Scientist: The target is LptA from an unclassified Sulfurimonas, a periplasmic protein that helps carry lipopolysaccharide to the outer membrane.

Its sequence is MKSALALILATAVAGSLYAAEQLRIVADAFTANEKKGRSVFEGHVHIKMGSDELNASRVEVYTAADRTPTKYIASGDASFFLKADNGSTYSGRAQKVIYLPLKEQYSFYGDVHLMQHDEHKQIDGEEVVVNIQEGTAAAKGAERQPVIMIFNLPEEKKK

The starting minibinder is MTKIYIRITKDGTIIVESSDEEVKRRAEKYKYARNMLGLISLVAMLLLNMDSKNLEVIVELEN

Computed backbone of the complex, before any changes:
């Protein structure tokens, strides 16, 4: 039953050349706990959708009782590449990344390196907080991050 | 090895092959954003109460 339809969908996906996008998730293990609203992709996690990519040792998703996502955590040498709607590209790495969708806030922790490629902007630090409400993927200063803007980099030209 | 295939039609219908009626119910009522984070949460919700090893999930979005 499950196998027959899965085989049909697998064939269609494998041969698809649509302009449509695919999301692909690979992990060593997956566990989920409905009571806690917590789902975990564990081990060599690789997630790709079009140009967007995320790699980590673990990816956790938290949801509220109404199934609204409330927190995403990527941890264990997390790295990513993102292409925004305006064509700008961003990449980065950190030991841990937390996204709070209700606040539209990314928090990056541990050996943080963030780059906006089109304007050659870079942010390096131990903790970086980004608020999306400003209409960009630009970082905004947490108490330990003195300059976090798309157009300002703390270590420009040194690298 | 677990391979899971999900197809989302242009009008937003989520198609998942499963004999599990709970999975089918979750697919019928779930709202999601059509970006990487939204689809990760969709997958997490569709797979509630599953344990798997060597997981691969493919979600195809039709335009």
């Amino acid at each position: 039953m499950k196998s027959a339809l899965a085989l049909i969908l697998a064939t269609a996906v494998a041969g698809s050349l649509y302009a449509a996008e695919q999301l692909r998730i690979v992990a060593d293990a997956f566990t989920a706990n409905e009571k806690k609203g917590r789902s975990v992709f564990e081990g060599h996690v690789h997630i790709k959708m079009g140009s967007d990519e995320l790699n980590a040792s673990r990816v956790e998703v938290y949801t509220a009782a109404d199934r609204t996502p409330t927190k995403y955590i990527a941890s264990g040498d997390a790295s990513f590449f993102l292409k925004a709607d305006n064509g700008s590209t961003y990449s980065g790495r950190a030991q841990k990344v937390i996204y709070l969708p209700l606040k539209e806030q990314y928090s990056f922790y541990g050996d943080v390196h963030l780059m906006q490629h089109d304007e050659h902007k870079q942010i390096d630090g131990e903790e970086v907080v980004v608020n999306i409400q400003e209409g960009t993927a630009a970082a905004k200063g947490a108490e330990r991050q003195p300059v976090i803007m798309i157009f300002n980099l703390p270590e420009e030209k040194k690298k | 090895m677990t391979k899971i295939y999900i197809r989302i039609t242009k009008d937003g219908t989520i198609i998942v092959e499963s004999s599990d009626e709970e999975v089918k119910r979750r697919a019928e009522k779930y709202k999601y954003a059509r970006n990487m984070l939204g689809l990760i949460s969709l997958v997490a919700m569709l797979l509630l109460n599953m344990d798997s090893k060597n997981l691969e999930v493919i979600v195809e979005l039709e335009n």

Where does it sit?

Colleague: Its third strand pairs with LptA's edge strand, while its second helix lies against target residues including F30, I47 and Y72. Every structure here is modelled, and every verdict on binding is a prediction drawn from it, not a measurement.

Scientist: What about Y30L/G38Q/L48F? Binder Y30 touches target R67, G38 grazes target Y72, and L48 meets target E34.

Colleague: Computed binding goes down sharply, and no reliable pose emerges. Crowding at 38 or 48 is possible, but the edits can't be separated.

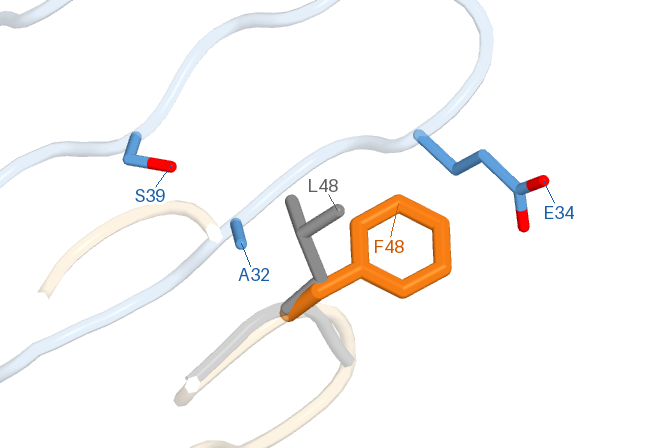
L48F near target A32, E34 and S39, with the old side chain gray, the new one orange and target residues blue. In every panel, a dashed line is a polar contact in that particular model; the description keeps to bonds found in a majority of the models.

Scientist: N35Q/L48P? N35 brushes target M49, and L48 again starts against target E34.

Colleague: It underperforms badly in silico. P48 only grazes target F30, and binder S52 loses its backbone hydrogen bond to that residue. Proline may distort the loop.

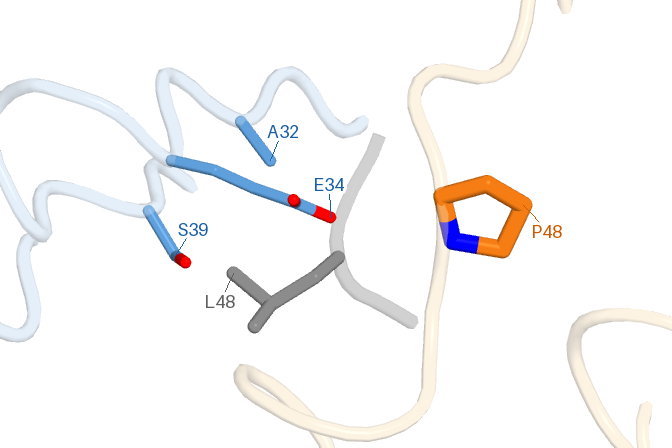
L48P beside target A32, E34 and S39.

Scientist: In E17D/E62S/N63F, only N63 starts with a steady contact, to target A20.

Colleague: That variant is less likely to bind, by the model. F63 shifts to target E21 and the other two stay out of contact, leaving the cause unclear.

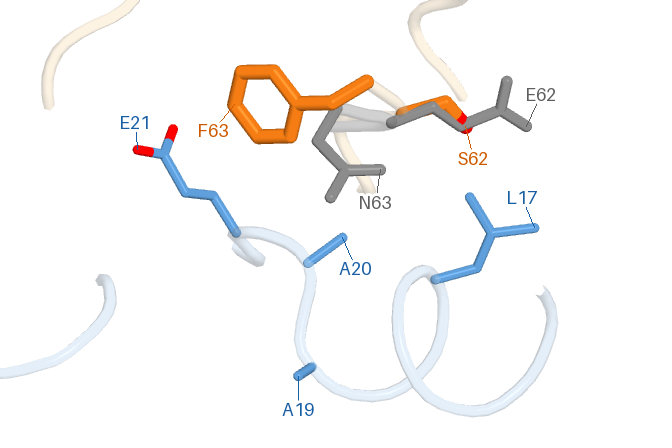
N63F and E62S near target A19, A20 and E21.

Scientist: M36G/A44F changes the helix, where M36 touches target I47, M49 and D52, and A44 touches target V61.

Colleague: It is predicted to destabilize the complex severely, with no dependable placement. Glycine may leave a cavity, and phenylalanine may not fit in alanine's space.

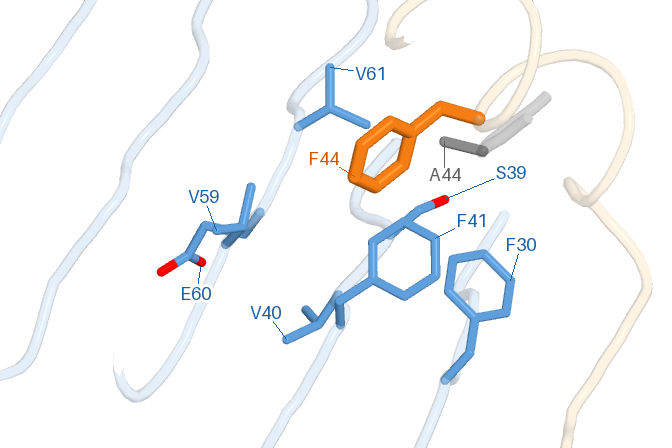
A44F among target F30, F41 and V61.

Scientist: And Y30Q/A33K? Y30 rests against target R67, while A33 has no steady partner.

Colleague: Computed binding goes up, making this the baseline. Q30 still touches R67 and K33 finds no partner, so the contacts don't explain the gain.

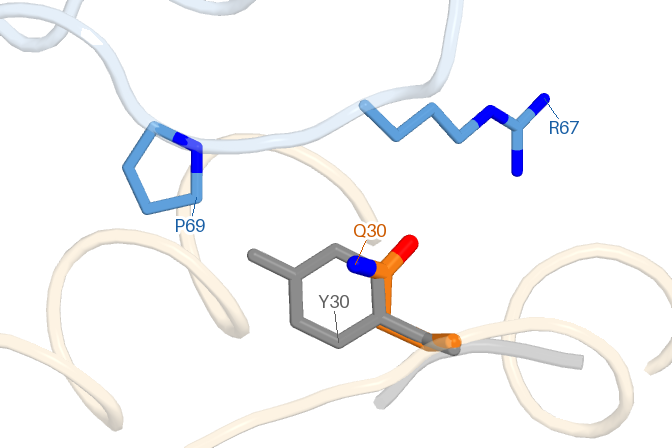
Y30Q near target R67 and P69.

Scientist: In D51Y/E56Y, D51 touches target T31, and E56 forms a salt bridge with target R24.

Colleague: The variant falls far below the baseline in silico. Y51 keeps its contact, and Y56 lies against target R24 and V26. Packing probably can't replace the lost charge pair.

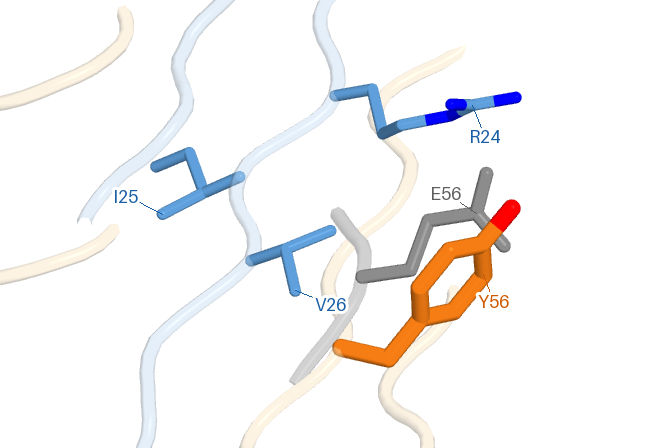
E56Y beside target R24, I25 and V26.

Scientist: L39M/L55F/L61K? L39 contacts target L23 and M49. L55 contacts target F30 and F41 and bonds to target A27's backbone, while L61 pairs with target E21.

Colleague: It is much less likely to bind, by the model, and has no trustworthy pose. Altering three interface leucines together may spoil the fit.

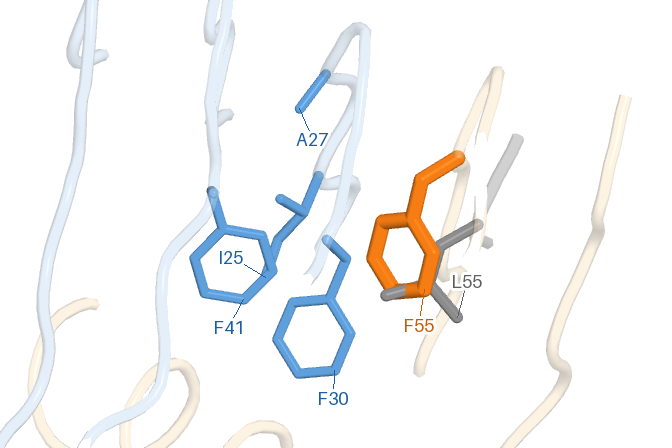
L55F among target I25, A27, F30 and F41.

Scientist: How about S41D/E62K? S41 touches target P69 and hydrogen-bonds to target Y72, and E62 has no lasting contact.

Colleague: Computed binding drops. D41 keeps those contacts, but binder L37 loses its backbone bond to Y72, and binder I40 loses touch with it. A charge may unsettle this patch, though E62K could contribute.

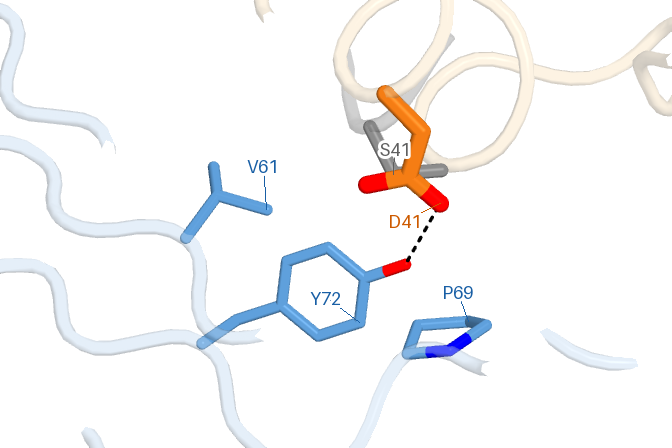
S41D near target V61, P69 and Y72.

Scientist: N49A/E62R? N49 hydrogen-bonds to target E34, and E62 is still unpartnered.

Colleague: It is predicted to destabilize the complex greatly. Neither new residue holds a contact. The lost bond might matter, but every variant replacing E62 has also declined, so the cause is uncertain.

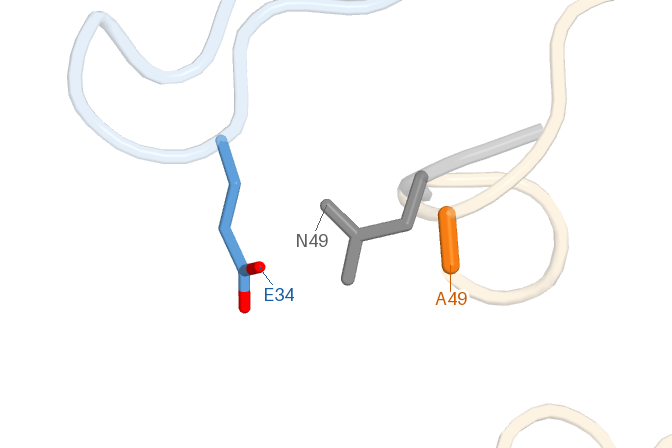
N49A beside target E34.

Scientist: Take N54H/E56Y/V57K. N54 and V57 make backbone bonds to target D28 and I25, and E56 pairs with target R24.

Colleague: Computed binding plunges, and the model cannot place the binder confidently. The salt bridge is removed again, and lysine probably suits the greasy surroundings of I25 poorly.

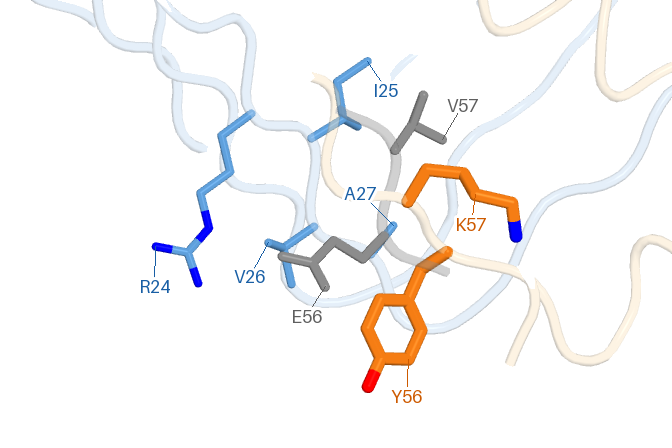
E56Y and V57K opposite target R24, I25, V26 and A27.

Scientist: And L37Y/M50A/E56V? L37 touches target Y72 and Y99, M50 skims target F30 through A32, and E56 has its salt bridge.

Colleague: It underperforms in silico. Y37 adds packing and a hydrogen bond with target Y106, but V56 touches only target V26. Losing the bridge to R24 may outweigh that addition.

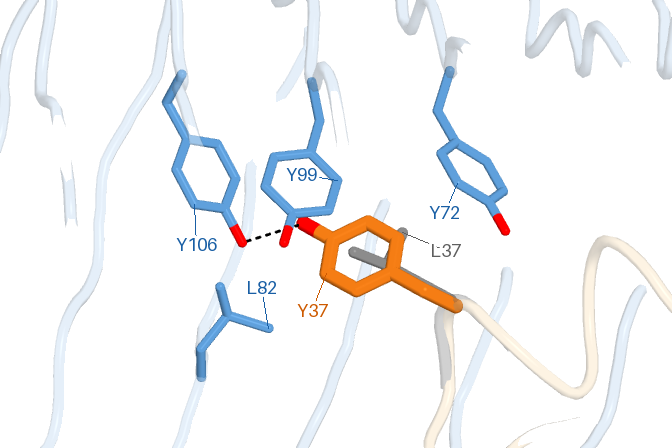
L37Y among target Y72, L82, Y99 and Y106.

Scientist: L55W/V57F changes two residues paired with target A27 and I25, with L55 also against target F30 and F41.

Colleague: By the model, it is far less likely to bind, and no convincing pose appears. The rings may be too bulky, particularly at 55.

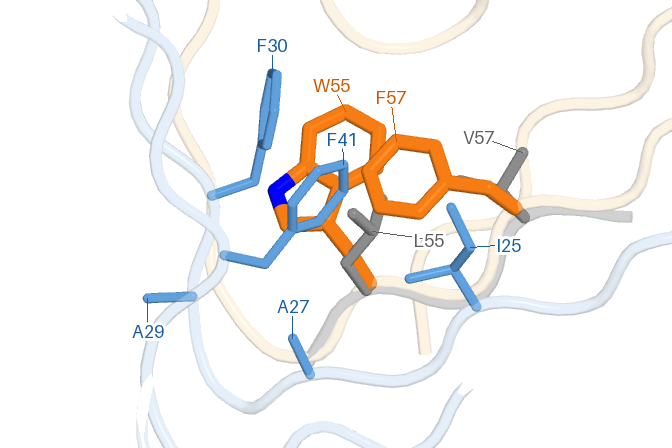
L55W and V57F near target I25, A27, F30 and F41.

Scientist: What of I40V/L47K? I40 contacts target I47 and Y72, and L47 contacts target F30.

Colleague: Computed binding is about unchanged, so the baseline stays. V40 touches target L23 and I47, while K47 turns toward target A32 and E34. New contacts may offset lost ones.

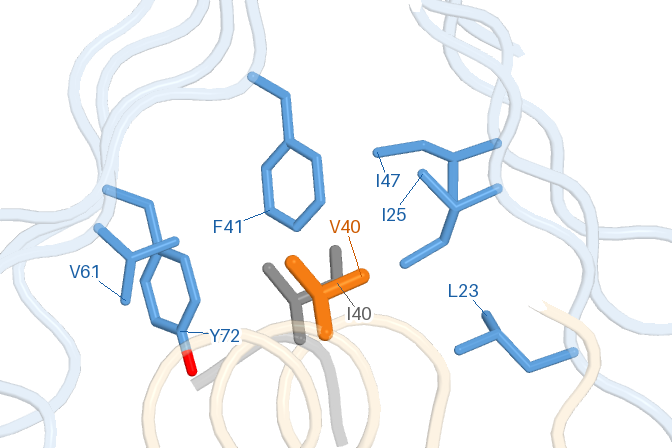
I40V among target L23, I47 and Y72.

Scientist: G38S/L48E/S52Y? G38 grazes target Y72, L48 touches target E34, and S52 bonds to target F30's backbone.

Colleague: This is predicted to stabilize the complex and becomes the baseline. S38 still only grazes Y72. E48 forms a salt bridge with target R67, despite nearby E34's like charge, and Y52 adds packing against F30 while keeping the backbone bond. Either addition could help.

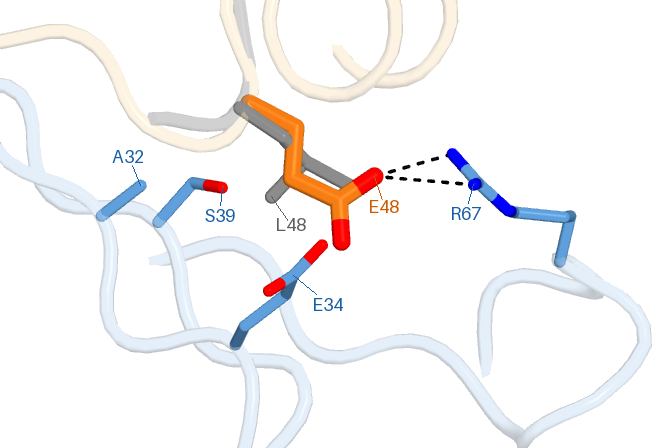
L48E near target A32, E34, S39 and R67.

Scientist: In M50T/N54D/V57F, M50 skims target F30 through A32, while N54 and V57 pair with target D28 and I25.

Colleague: It is less likely to bind, by the model. Both backbone bonds survive, but D54 puts negative charge beside D28, suggesting repulsion. F57's bulk may also cost something.

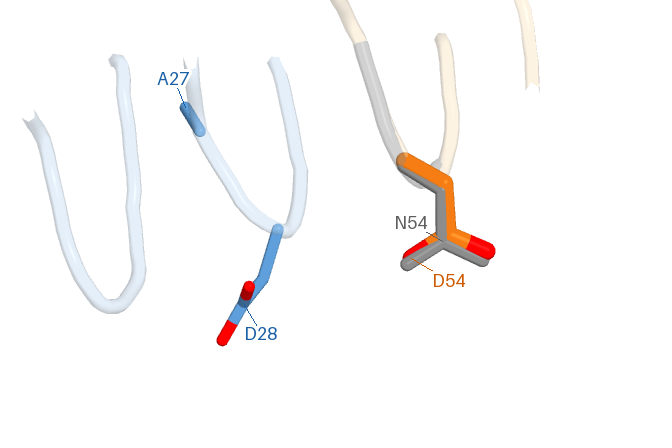
N54D beside target A27 and D28.

Scientist: L37F/N49G? L37 lies against target Y72 and Y99, and N49 hydrogen-bonds to target E34.

Colleague: It outperforms in silico and is carried forward. F37 keeps leucine's contacts, perhaps fitting the tyrosines better. G49 only brushes target A32, so the E34 bond is dispensable here. Binder E48 no longer sits close to E34's charge, and binder I40 regains contact with Y72, both plausible benefits.

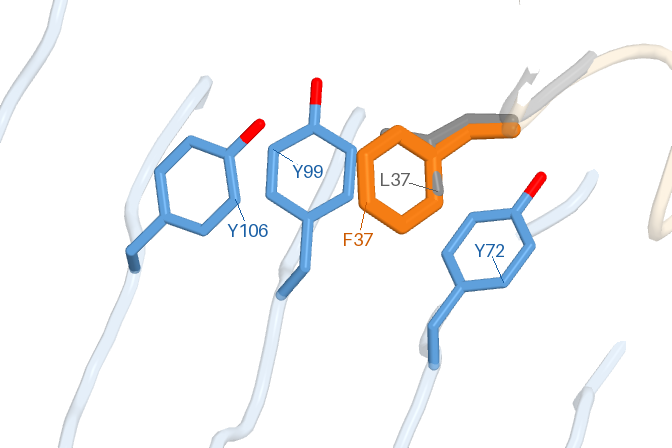
L37F among target Y72, Y99 and Y106.

Scientist: K31L/R34Y/D51E? K31 has no steady partner, R34 grazes target M49, and D51 skims target F30 through A32.

Colleague: Computed binding goes down steeply. E51 settles against target T31 and binder M45 loses target T63, but such small shifts hardly explain it.

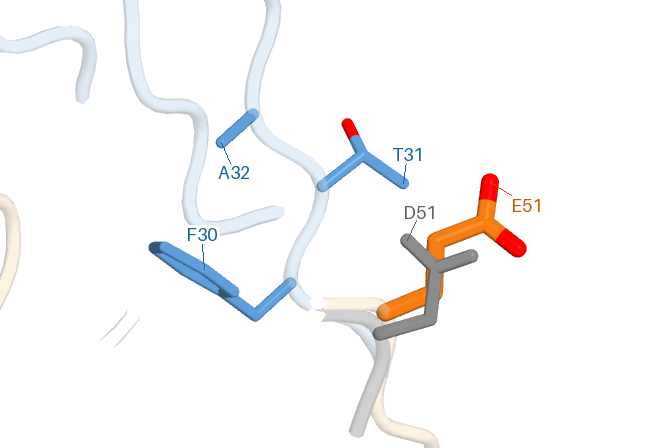
D51E near target F30, T31 and A32.

Scientist: And V16A/R34Y? V16 has no steady target contact, and R34 has just that light touch on target M49.

Colleague: It underperforms by a wide margin in silico. Y34 still grazes M49, and binder M45 again loses target T63. The shared R34Y is suspect, though V16A could weaken the binder's own fold.

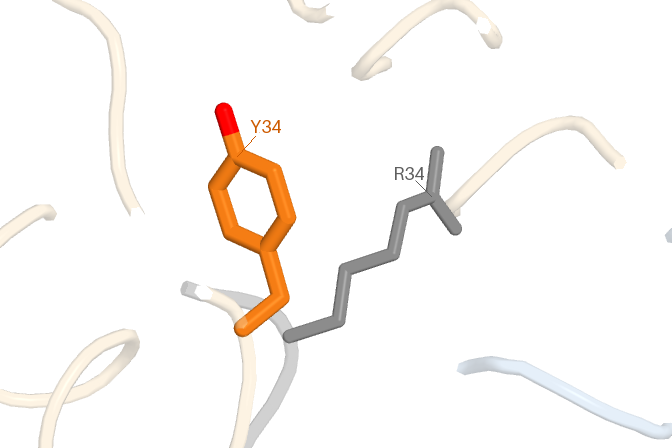
R34Y, with no target residue close enough to draw.

Scientist: M36L/M50K/L61I? M36 touches target I47, M49 and D52, M50 skims target F30 through A32, and L61 pairs with target E21.

Colleague: Computed binding holds roughly level, and the baseline stands. L36 keeps only M49, K50 grazes F30, and I61 preserves the pairing. The similar hydrophobic replacements seem tolerable.

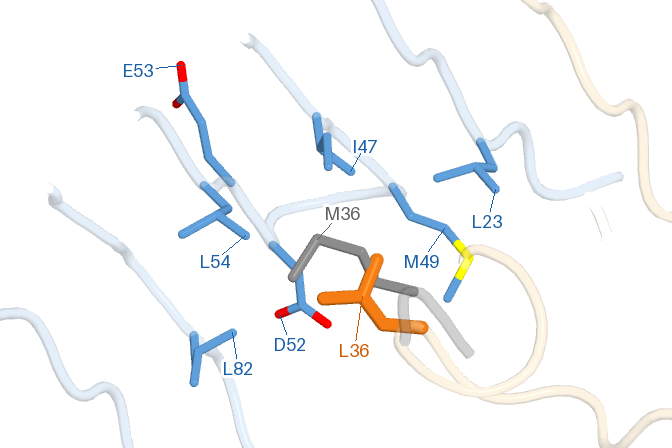
M36L near target I47, M49 and D52.

Scientist: Which design comes out best?

Colleague: The one combining Y30Q/A33K, G38S/L48E/S52Y and L37F/N49G. It far outperforms the start in silico, with a confidently modelled interface.

Its sequence is MTKIYIRITKDGTIIVESSDEEVKRRAEKQKYKRNMFSLISLVAMLLEGMDYKNLEVIVELEN

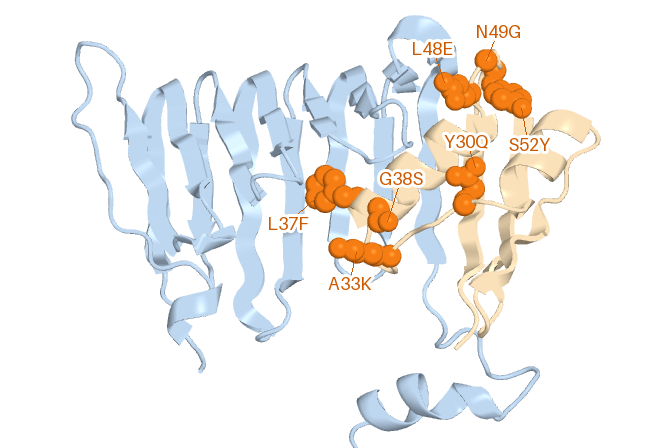
The final complex, with the target pale blue, the binder pale orange and side chains changed from the start as orange spheres.

Scientist: So what does this target want from a binder?

Colleague: The predictions favor a strand pairing with target E21 through F30, with medium-sized hydrophobic side chains at binder 55, 57 and 59, and glutamate at 56 facing target R24. On the helix, they favor hydrophobic residues at 36, 39 and 40, phenylalanine at 37 against the target's tyrosines, and small, uncharged residues at 41 and 44. In the following loop, they favor E48, G49 and Y52, the last against target F30.

They disfavor variants with rings at 44, 55 or 57, proline at 48, or acid at 41 or 54, and those replacing binder R34, E56 or E62. Since the edits all come in groups, each single-position preference remains an inference.